User: A phenylalanine lies among the β-strands of my target site on holo-[acyl-carrier-protein] synthase from Alphaproteobacteria. How does my nanobody meet that surface?

Target: MIIGIGTDMTVTARIEASCQRLGNRFLDRIFTSAEQSESITRGSRRMDFLASRFAAKEAVWKAINADRQAVIALNEIEILPDPSGAPKVTLYGSALNVARAKGLKNWQIDISLSDESGLALAFVVFSAP

Starting nanobody: QVQLQESGGGLVQAGGSLRLSCAASRSIPNLLATNWYRQPPGMQRELVATILNDGDIYYADSVKGRFTISRDRARNTVYLQMNSLKPEDTGVYYCNAVVLRLSSRGFEHYWGQGTQVTVSS

Predicted complex (target, then binder):
């Protein structure tokens, strides 16, 4: 059963500008240390990776928090590649608590990402049996 | 099926203005954004302006203050008003709509055929 869906689109240049202007303050507020470390391995694609995760976090936030009742920080939503390379969502803190409250023990988050031509796109489905 | 048709391109002297239109053949369900891209001669296509379905707007730095994107929902049309045109604005301008496909849980892009803009010095 679908509990919520979320979509987001982020312009990569906006993320790059925030990184240049705010440095570690921006990175630490939005991204986990694991996401930041992974981004460094992407070389020239680092900003595409970060923009992709920003869009993904916003889409996850919208999918689990459609009633807008919870305070959830974006660094509580982590999206990293699993062993196959596919994006895997892990929730912490308030994000995890909200998902458990709405989806009980068997909640699931499925995510589709795309980045091309300066746009980072995310589509999220939040579901439970 | 949704089709996008650009119009309004042409030859204009530097400092002049053009208004591009991107008309959709019908209302686009699950539309996320409509974008204008341009492809300068011999270069890769680049994003120029974006209007999100919720009304938020982005412009590339090279056109900010000179170009304005707007939307007429009743006519299924998005406009790009281009003022103070420069030779560097020369290229083929493409309209792009990004649509969510719930059944495939993916994204679909619709592209127009493009309209040539040539700015002479």
């Amino acid at each position: 059963m679908i509990i919520g869906i979320g979509t987001d689109m982020t312009v990569t240049a906006r993320i790059e500008a925030s990184c240049q202007r705010l440095g570690n303050r921006f990175l630490d507020r939005i991204f986990t240390s694991a996401e930041q470390s992974e981004s460094i391995t992407r070389g020239s694609r680092r900003m595409d990776f970060l923009a992709s995760r920003f869009a993904a976090k916003e889409a996850v936030w919208k999918a689990i928090n459609a009633d807008r009742q919870a305070v959830i920080a974006l660094n509580e939503i982590e999206i990293l590649p699993d062993p196959s390379g596919a994006p895997k969502v892990t929730l912490y803190g308030s994000a995890l608590n909200v998902a458990r409250a709405k989806g009980l023990k068997n909640w699931q988050i499925d995510i589709s990402l795309s980045d091309e031509s300066g746009l980072a796109l995310a589509f999220v489905v939040f579901s439970a049996p | 099926q949704v089709q996008l048709q650009e119009s309004g391109g042409g030859l204009v002297q530097a400092g002049g203005s053009l208004r591009l239109s991107c008309a959709a053949s019908r209302s686009i369900p699950n539309l996320l954004a409509t974008n204008w891209y341009r492809q300068p001669p011999g270069m890769q296509r680049e994003l120029v302006a974006t209007i999100l379905n919720d009304g938020d707007i982005y412009y590339a730095d090279s056109v900010k203050g000179r170009f304005t994107i707007s939307r007429d929902r009743a006519r299924n049309t998005v406009y790009l008003q281009m003022n103070s045109l420069k030779p560097e604005d020369t290229g083929v301008y493409y309209c792009n709509a990004v649509v969510l496909r719930l059944s495939s849980r993916g994204f679909e892009h619709y592209w127009g055929q493009g309209t040539q803009v040539t700015v002479s010095s």

Advisor: That is the target's Phe123, and the binder's CDR3 loop gathers Leu100, Leu102, Arg105 and Phe107 around it. CDR1, CDR2 and the framework cover the target's Met9, Val11, Arg14 and Ser117. Numbering is sequential along each chain, with no antibody scheme. All structures and binding changes here are computed rather than measured, reflecting how a prediction rates each interface.

User: Call the best design so far the incumbent. I claim L32Y is predicted to bind better than it. Agree or disagree?

Advisor: Disagree; predicted binding is far worse. Leu32 in CDR1 only grazes the target's Thr7. The tyrosine mutant has no reliable pose, so contacts cannot explain the loss.

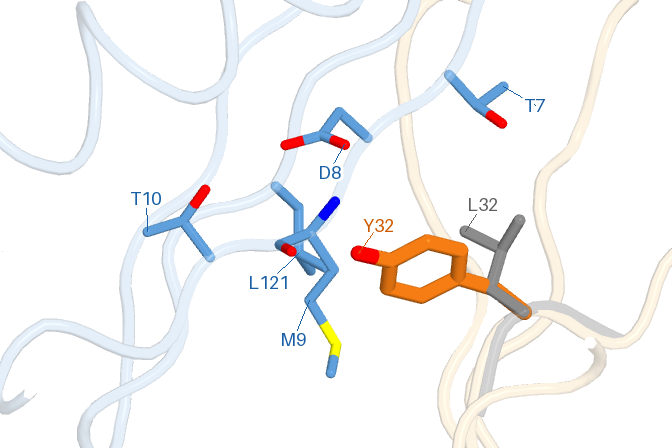
L32Y overlaid on the incumbent's pose, with the old side chain gray, the new one orange, and target residues including Thr7, Asp8 and Met9 blue. Each close-up shows one of several predicted models, with close polar atoms joined by dashes; the discussion ignores those that don't recur across predictions.

User: Tell me what D56I does to predicted affinity.

Advisor: It lowers it sharply. Asp56 in CDR2 forms a salt bridge with the target's Arg14. Isoleucine has no charge to offer the arginine, which may be why no convincing complex emerges.

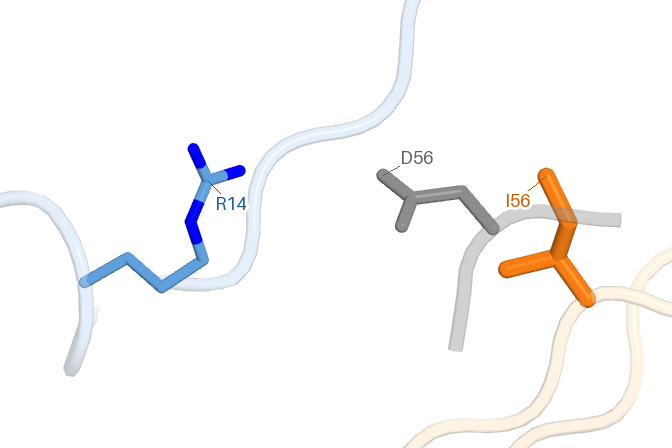
D56I beside the target's Arg14.

User: Does D56S hurt modelled binding?

Advisor: Yes, badly. Serine is small and polar, yet its pose is also uncertain. Both replacements remove the charge facing the target's Arg14, suggesting that this incumbent depends on it.

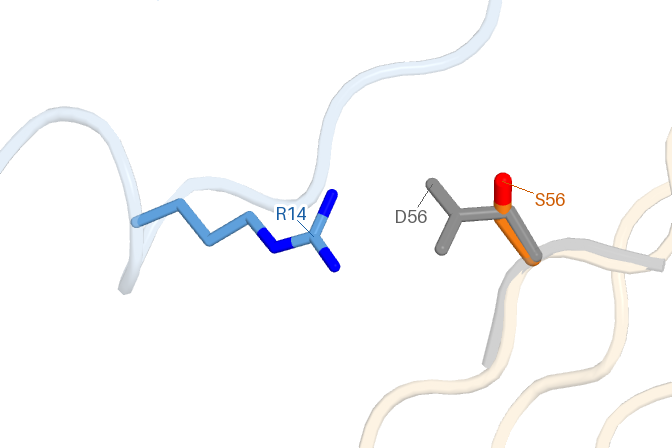
D56S superimposed on the incumbent's pose, with the target's Arg14.

User: My claim is that V98I beats the incumbent in predicted binding. Do you agree?

Advisor: Agreed, it is predicted to bind better and becomes the incumbent. This CDR3 position rests against the target's Leu121 before and after, while the binder's Leu32 gains contact with the target's Met9. Isoleucine keeps valine's branching and adds a carbon, plausibly fitting this hydrophobic patch more snugly.

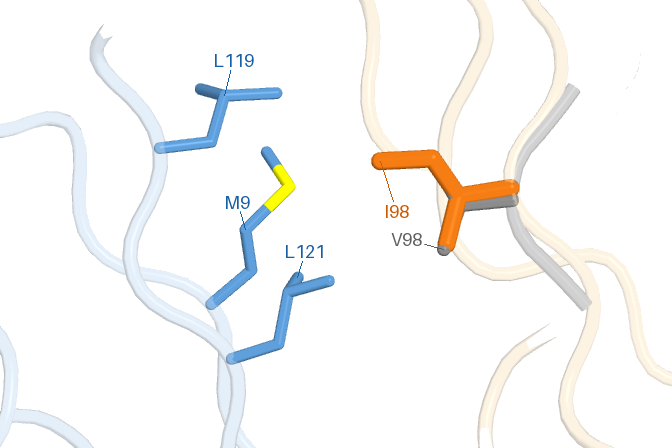
V98I with the target's Met9, Leu119 and Leu121.

User: What does H109M do to computed affinity?

Advisor: It raises it, so H109M is carried forward with V98I. His109 in CDR3 only brushes the target's Glu116 and Leu121, whereas methionine packs against Glu116. The binder's Ile98 also reaches the target's Leu119, though its Phe107 loses the target's Ser114. A flexible chain may settle here more easily than a rigid ring.

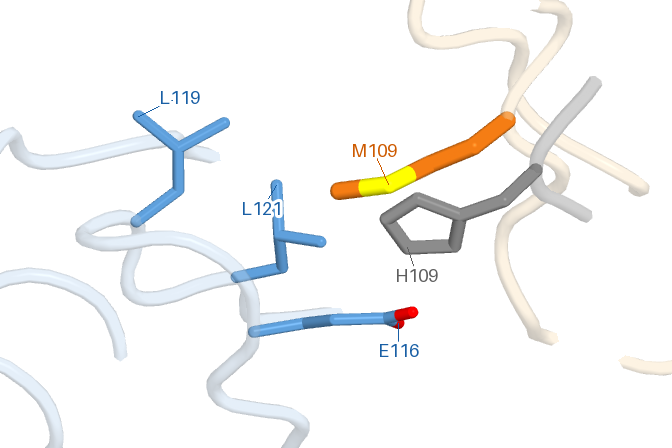
H109M with the target's Glu116, Leu119 and Leu121.

User: Is F107L expected to hurt binding?

Advisor: Yes, severely. Phe107 in CDR3 lies across the target's Leu121, Ala122 and Phe123, and the leucine mutant cannot be placed with confidence. Hydrophobicity alone seems insufficient; covering this strand probably takes the broad aromatic face.

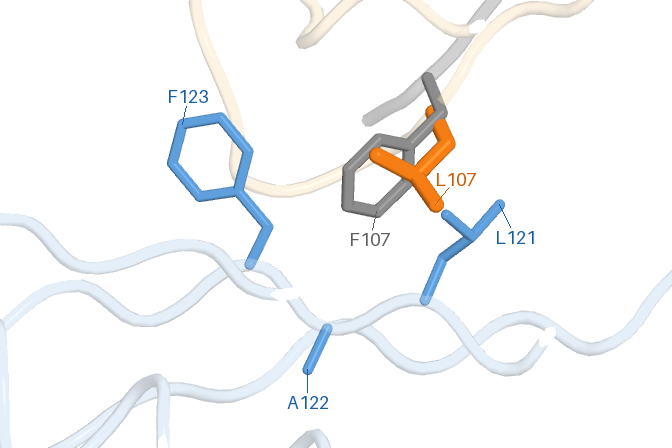
F107L overlaid on the incumbent's pose, with the target's Leu121, Ala122 and Phe123.

User: Suppose I say L100R is a better predicted binder than the incumbent. Agree or disagree?

Advisor: Disagree; it is predicted to be much worse. The binder's Leu100 nestles against the target's Thr7 and Phe123, while arginine yields no dependable pose. Partly burying a long, charged side chain beside that ring is likely costly.

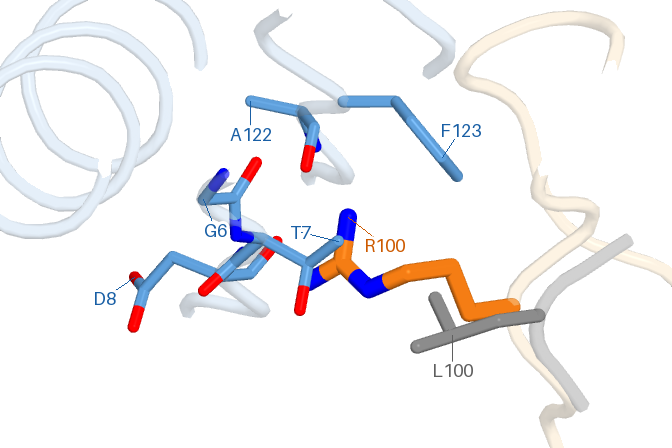
L100R set on the incumbent's pose, near the target's Thr7, Asp8 and Phe123.

User: Tell me what N35F and F107L together do to predicted affinity.

Advisor: They lower it greatly, and the binder docks differently. Asn35 in CDR1 skims the target's Met9 and Leu119; in the new pose, Phe35 meets the target's Leu121. The binder's Leu107 keeps the target's Phe123 but loses Leu121 and Ala122. F107L is already damaging alone, and a ring at position 35 does not rescue it.

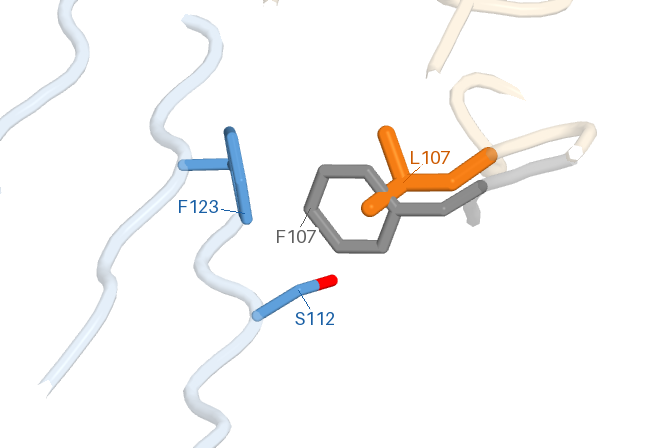
F107L with the target's Ser112 and Phe123, the incumbent overlaid on the double mutant's pose.

User: Does L100E weaken computed binding?

Advisor: Yes, by a wide margin. Leucine's packing on the target's Thr7 and Phe123 again gives way to an uncertain pose. With both charges faring poorly, binder position 100 appears to need a nonpolar side chain.

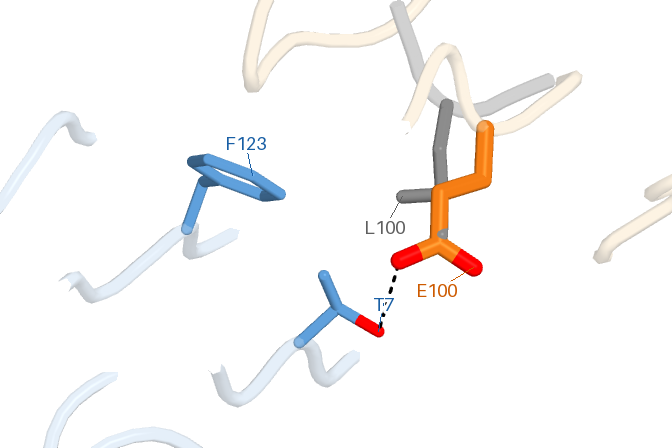
L100E with the target's Thr7 and Phe123.

User: I claim G106Y with M109G improves on the incumbent's predicted binding. Agreed?

Advisor: No, predicted binding is far worse. In CDR3, Gly106 lightly touches the target's Phe123 and Met109 leans on its Glu116; the mutant has no trustworthy pose. Tyrosine might crowd the loop, and glycine removes a packing side chain, but their effects cannot be separated here.

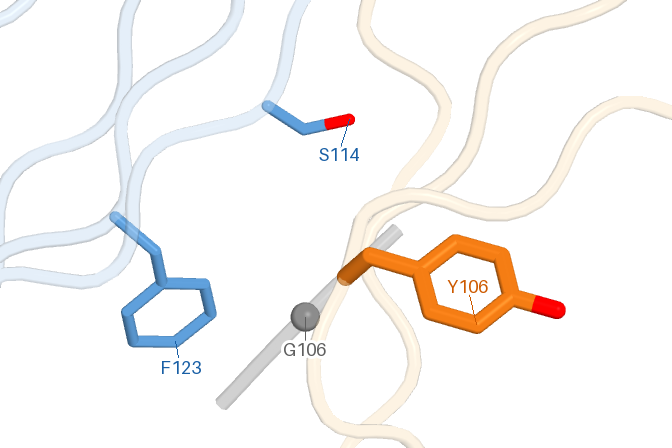
G106Y overlaid on the incumbent's pose, with the target's Ser114 and Phe123.

User: What does N35F alone do to modelled affinity?

Advisor: It lowers it steeply. The binder's Asn35 scarcely reaches the target's Met9 and Leu119, yet phenylalanine leaves the docking unresolved. A light contact need not mean spare room, and the ring may be too bulky.

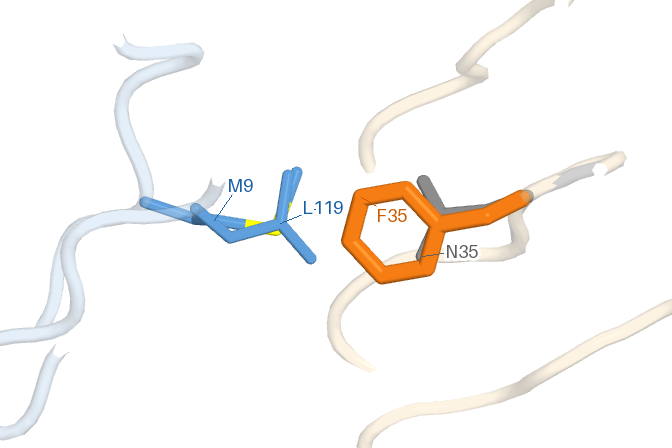
N35F superimposed on the incumbent's pose, with the target's Met9 and Leu119.

User: Does R105N hurt predicted binding?

Advisor: Yes, heavily. Arg105 in CDR3 makes a backbone hydrogen bond to the target's Ser112 and lies against its Phe123 and Val125. Asparagine gives no reliable pose, perhaps because it is too short and polar to cover those hydrophobic residues.

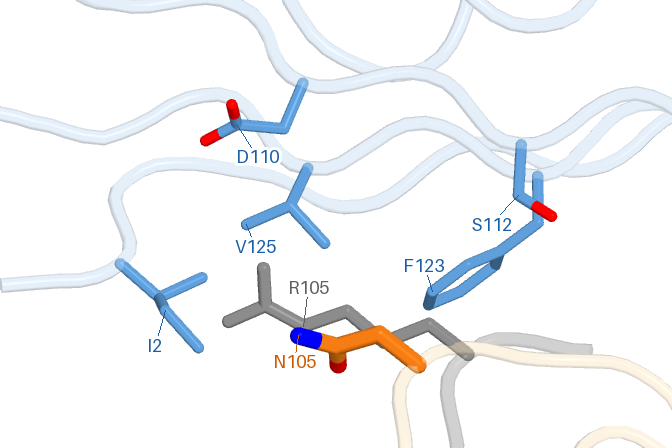
R105N with the target's Asp110, Ser112, Phe123 and Val125.

User: My claim is that R105W binds better than the incumbent in the prediction. Agree or disagree?

Advisor: Disagree; it is predicted to bind worse, though the drop is smaller than with asparagine. Tryptophan keeps the backbone bond to the target's Ser112 and the packing on Phe123 and Val125, and also contacts Asp110. Its size may preserve part of arginine's role. Positive charge may still suit the spot better, since Arg105 forms a salt bridge with the target's Asp110 in the starting design, although not in the incumbent.

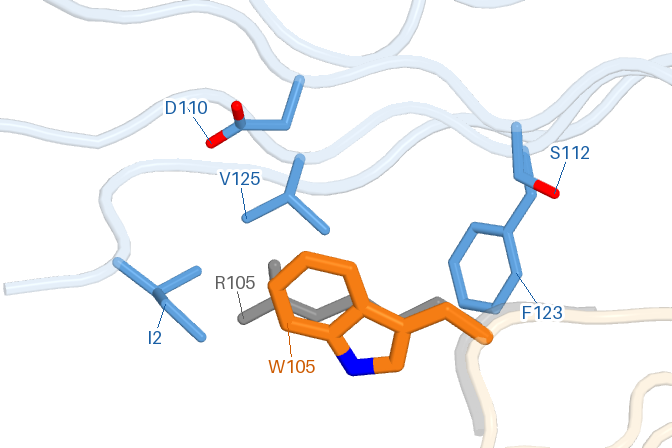
R105W with the target's Asp110, Ser112, Phe123 and Val125.

User: Tell me what L32Y plus L102I does to expected affinity.

Advisor: It raises it, and both mutations join the incumbent. The binder's Leu32 packs on the target's Met9; Tyr32 keeps that contact, packs on Thr7, and hydrogen bonds to Thr7 and the backbone of Asp8. Its ring and hydroxyl suit a strand offering both nonpolar and polar partners. In CDR3, Ile102 only grazes the target's Phe123, where leucine rests against it, and Phe107 gains the target's Thr7. Meanwhile, the target's Arg14 loses its salt bridge to the binder's Asp56 and its hydrogen bond to the backbone of Ile57.

Neither mutation earns sole credit. L32Y alone fares far worse in the starting design, so its effect probably depends on L102I, the earlier V98I and H109M, or some combination.

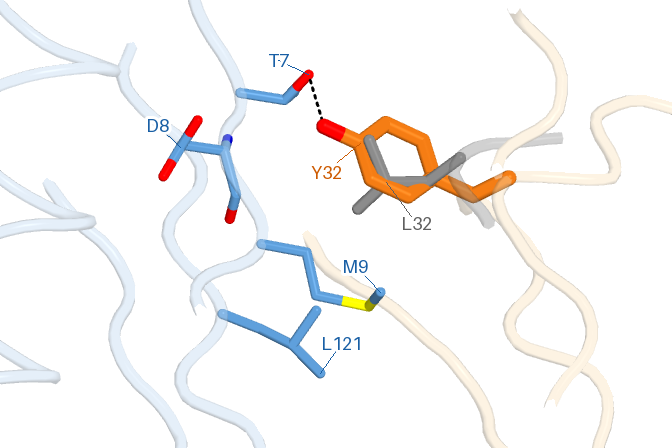
L32Y with the target's Thr7, Asp8, Met9 and Leu121.

User: Does M109S hurt modelled binding?

Advisor: Yes, greatly, so the incumbent stands. The binder's Met109 packs against the target's Glu116, and serine leaves the pose in doubt. Serine is probably too short, and since histidine also trails methionine, reach and flexibility may both matter.

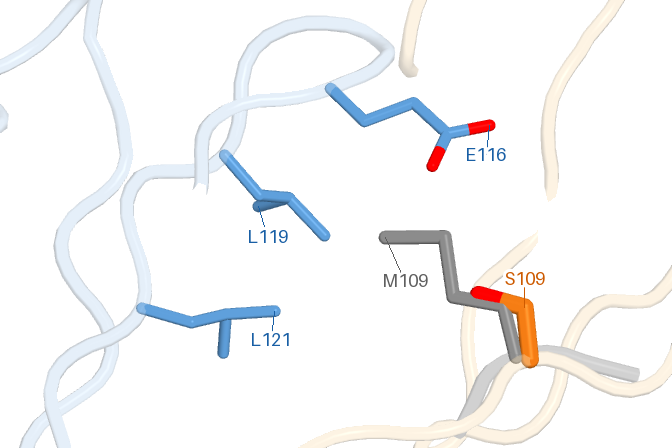
M109S overlaid on the incumbent's pose, with the target's Glu116, Leu119 and Leu121.

User: Which design is best overall?

Advisor: The one carrying L32Y, V98I, L102I and H109M. It is predicted to bind far better than the start, with a confidently modelled interface.

Its sequence is: QVQLQESGGGLVQAGGSLRLSCAASRSIPNLYATNWYRQPPGMQRELVATILNDGDIYYADSVKGRFTISRDRARNTVYLQMNSLKPEDTGVYYCNAIVLRISSRGFEMYWGQGTQVTVSS

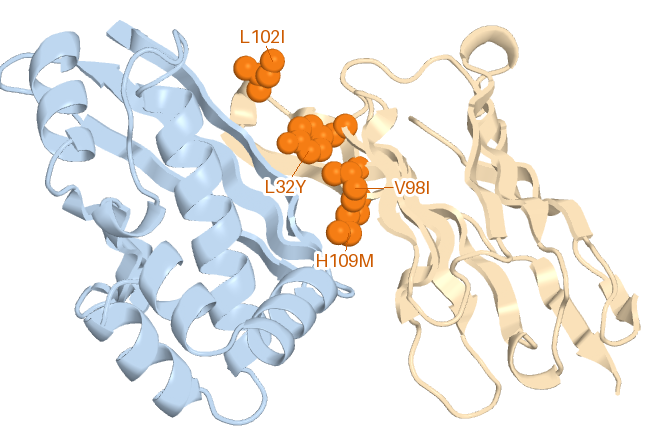
The whole final complex, with the target pale blue, the binder pale orange, and side chains that differ from the start as orange spheres.

User: What does this target want from a binder?

Advisor: The predictions favor close, mostly hydrophobic coverage of the target's strands around Met9, Leu121 and Phe123. In the binder's CDR3, that means isoleucine at 98, nonpolar leucine at 100, a long arginine at 105, an aromatic ring at 107, and a flexible methionine at 109 reaching the target's Glu116. Tyrosine at 32 adds hydrogen bonds, but is favored only in the design that also has Ile98, Ile102 and Met109. Around this core, the binder's Ala33 and Leu52 cover the target's Met9, Leu47 and Tyr58 cover its Val11, and Tyr37 and Trp111 meet its Ser117.

The predictions disfavor charge at binder position 100, a bulky ring at 35, and smaller side chains at 105, 107 or 109. They also favor keeping the binder's Asp56 while it pairs with the target's Arg14, although the best design does without that salt bridge.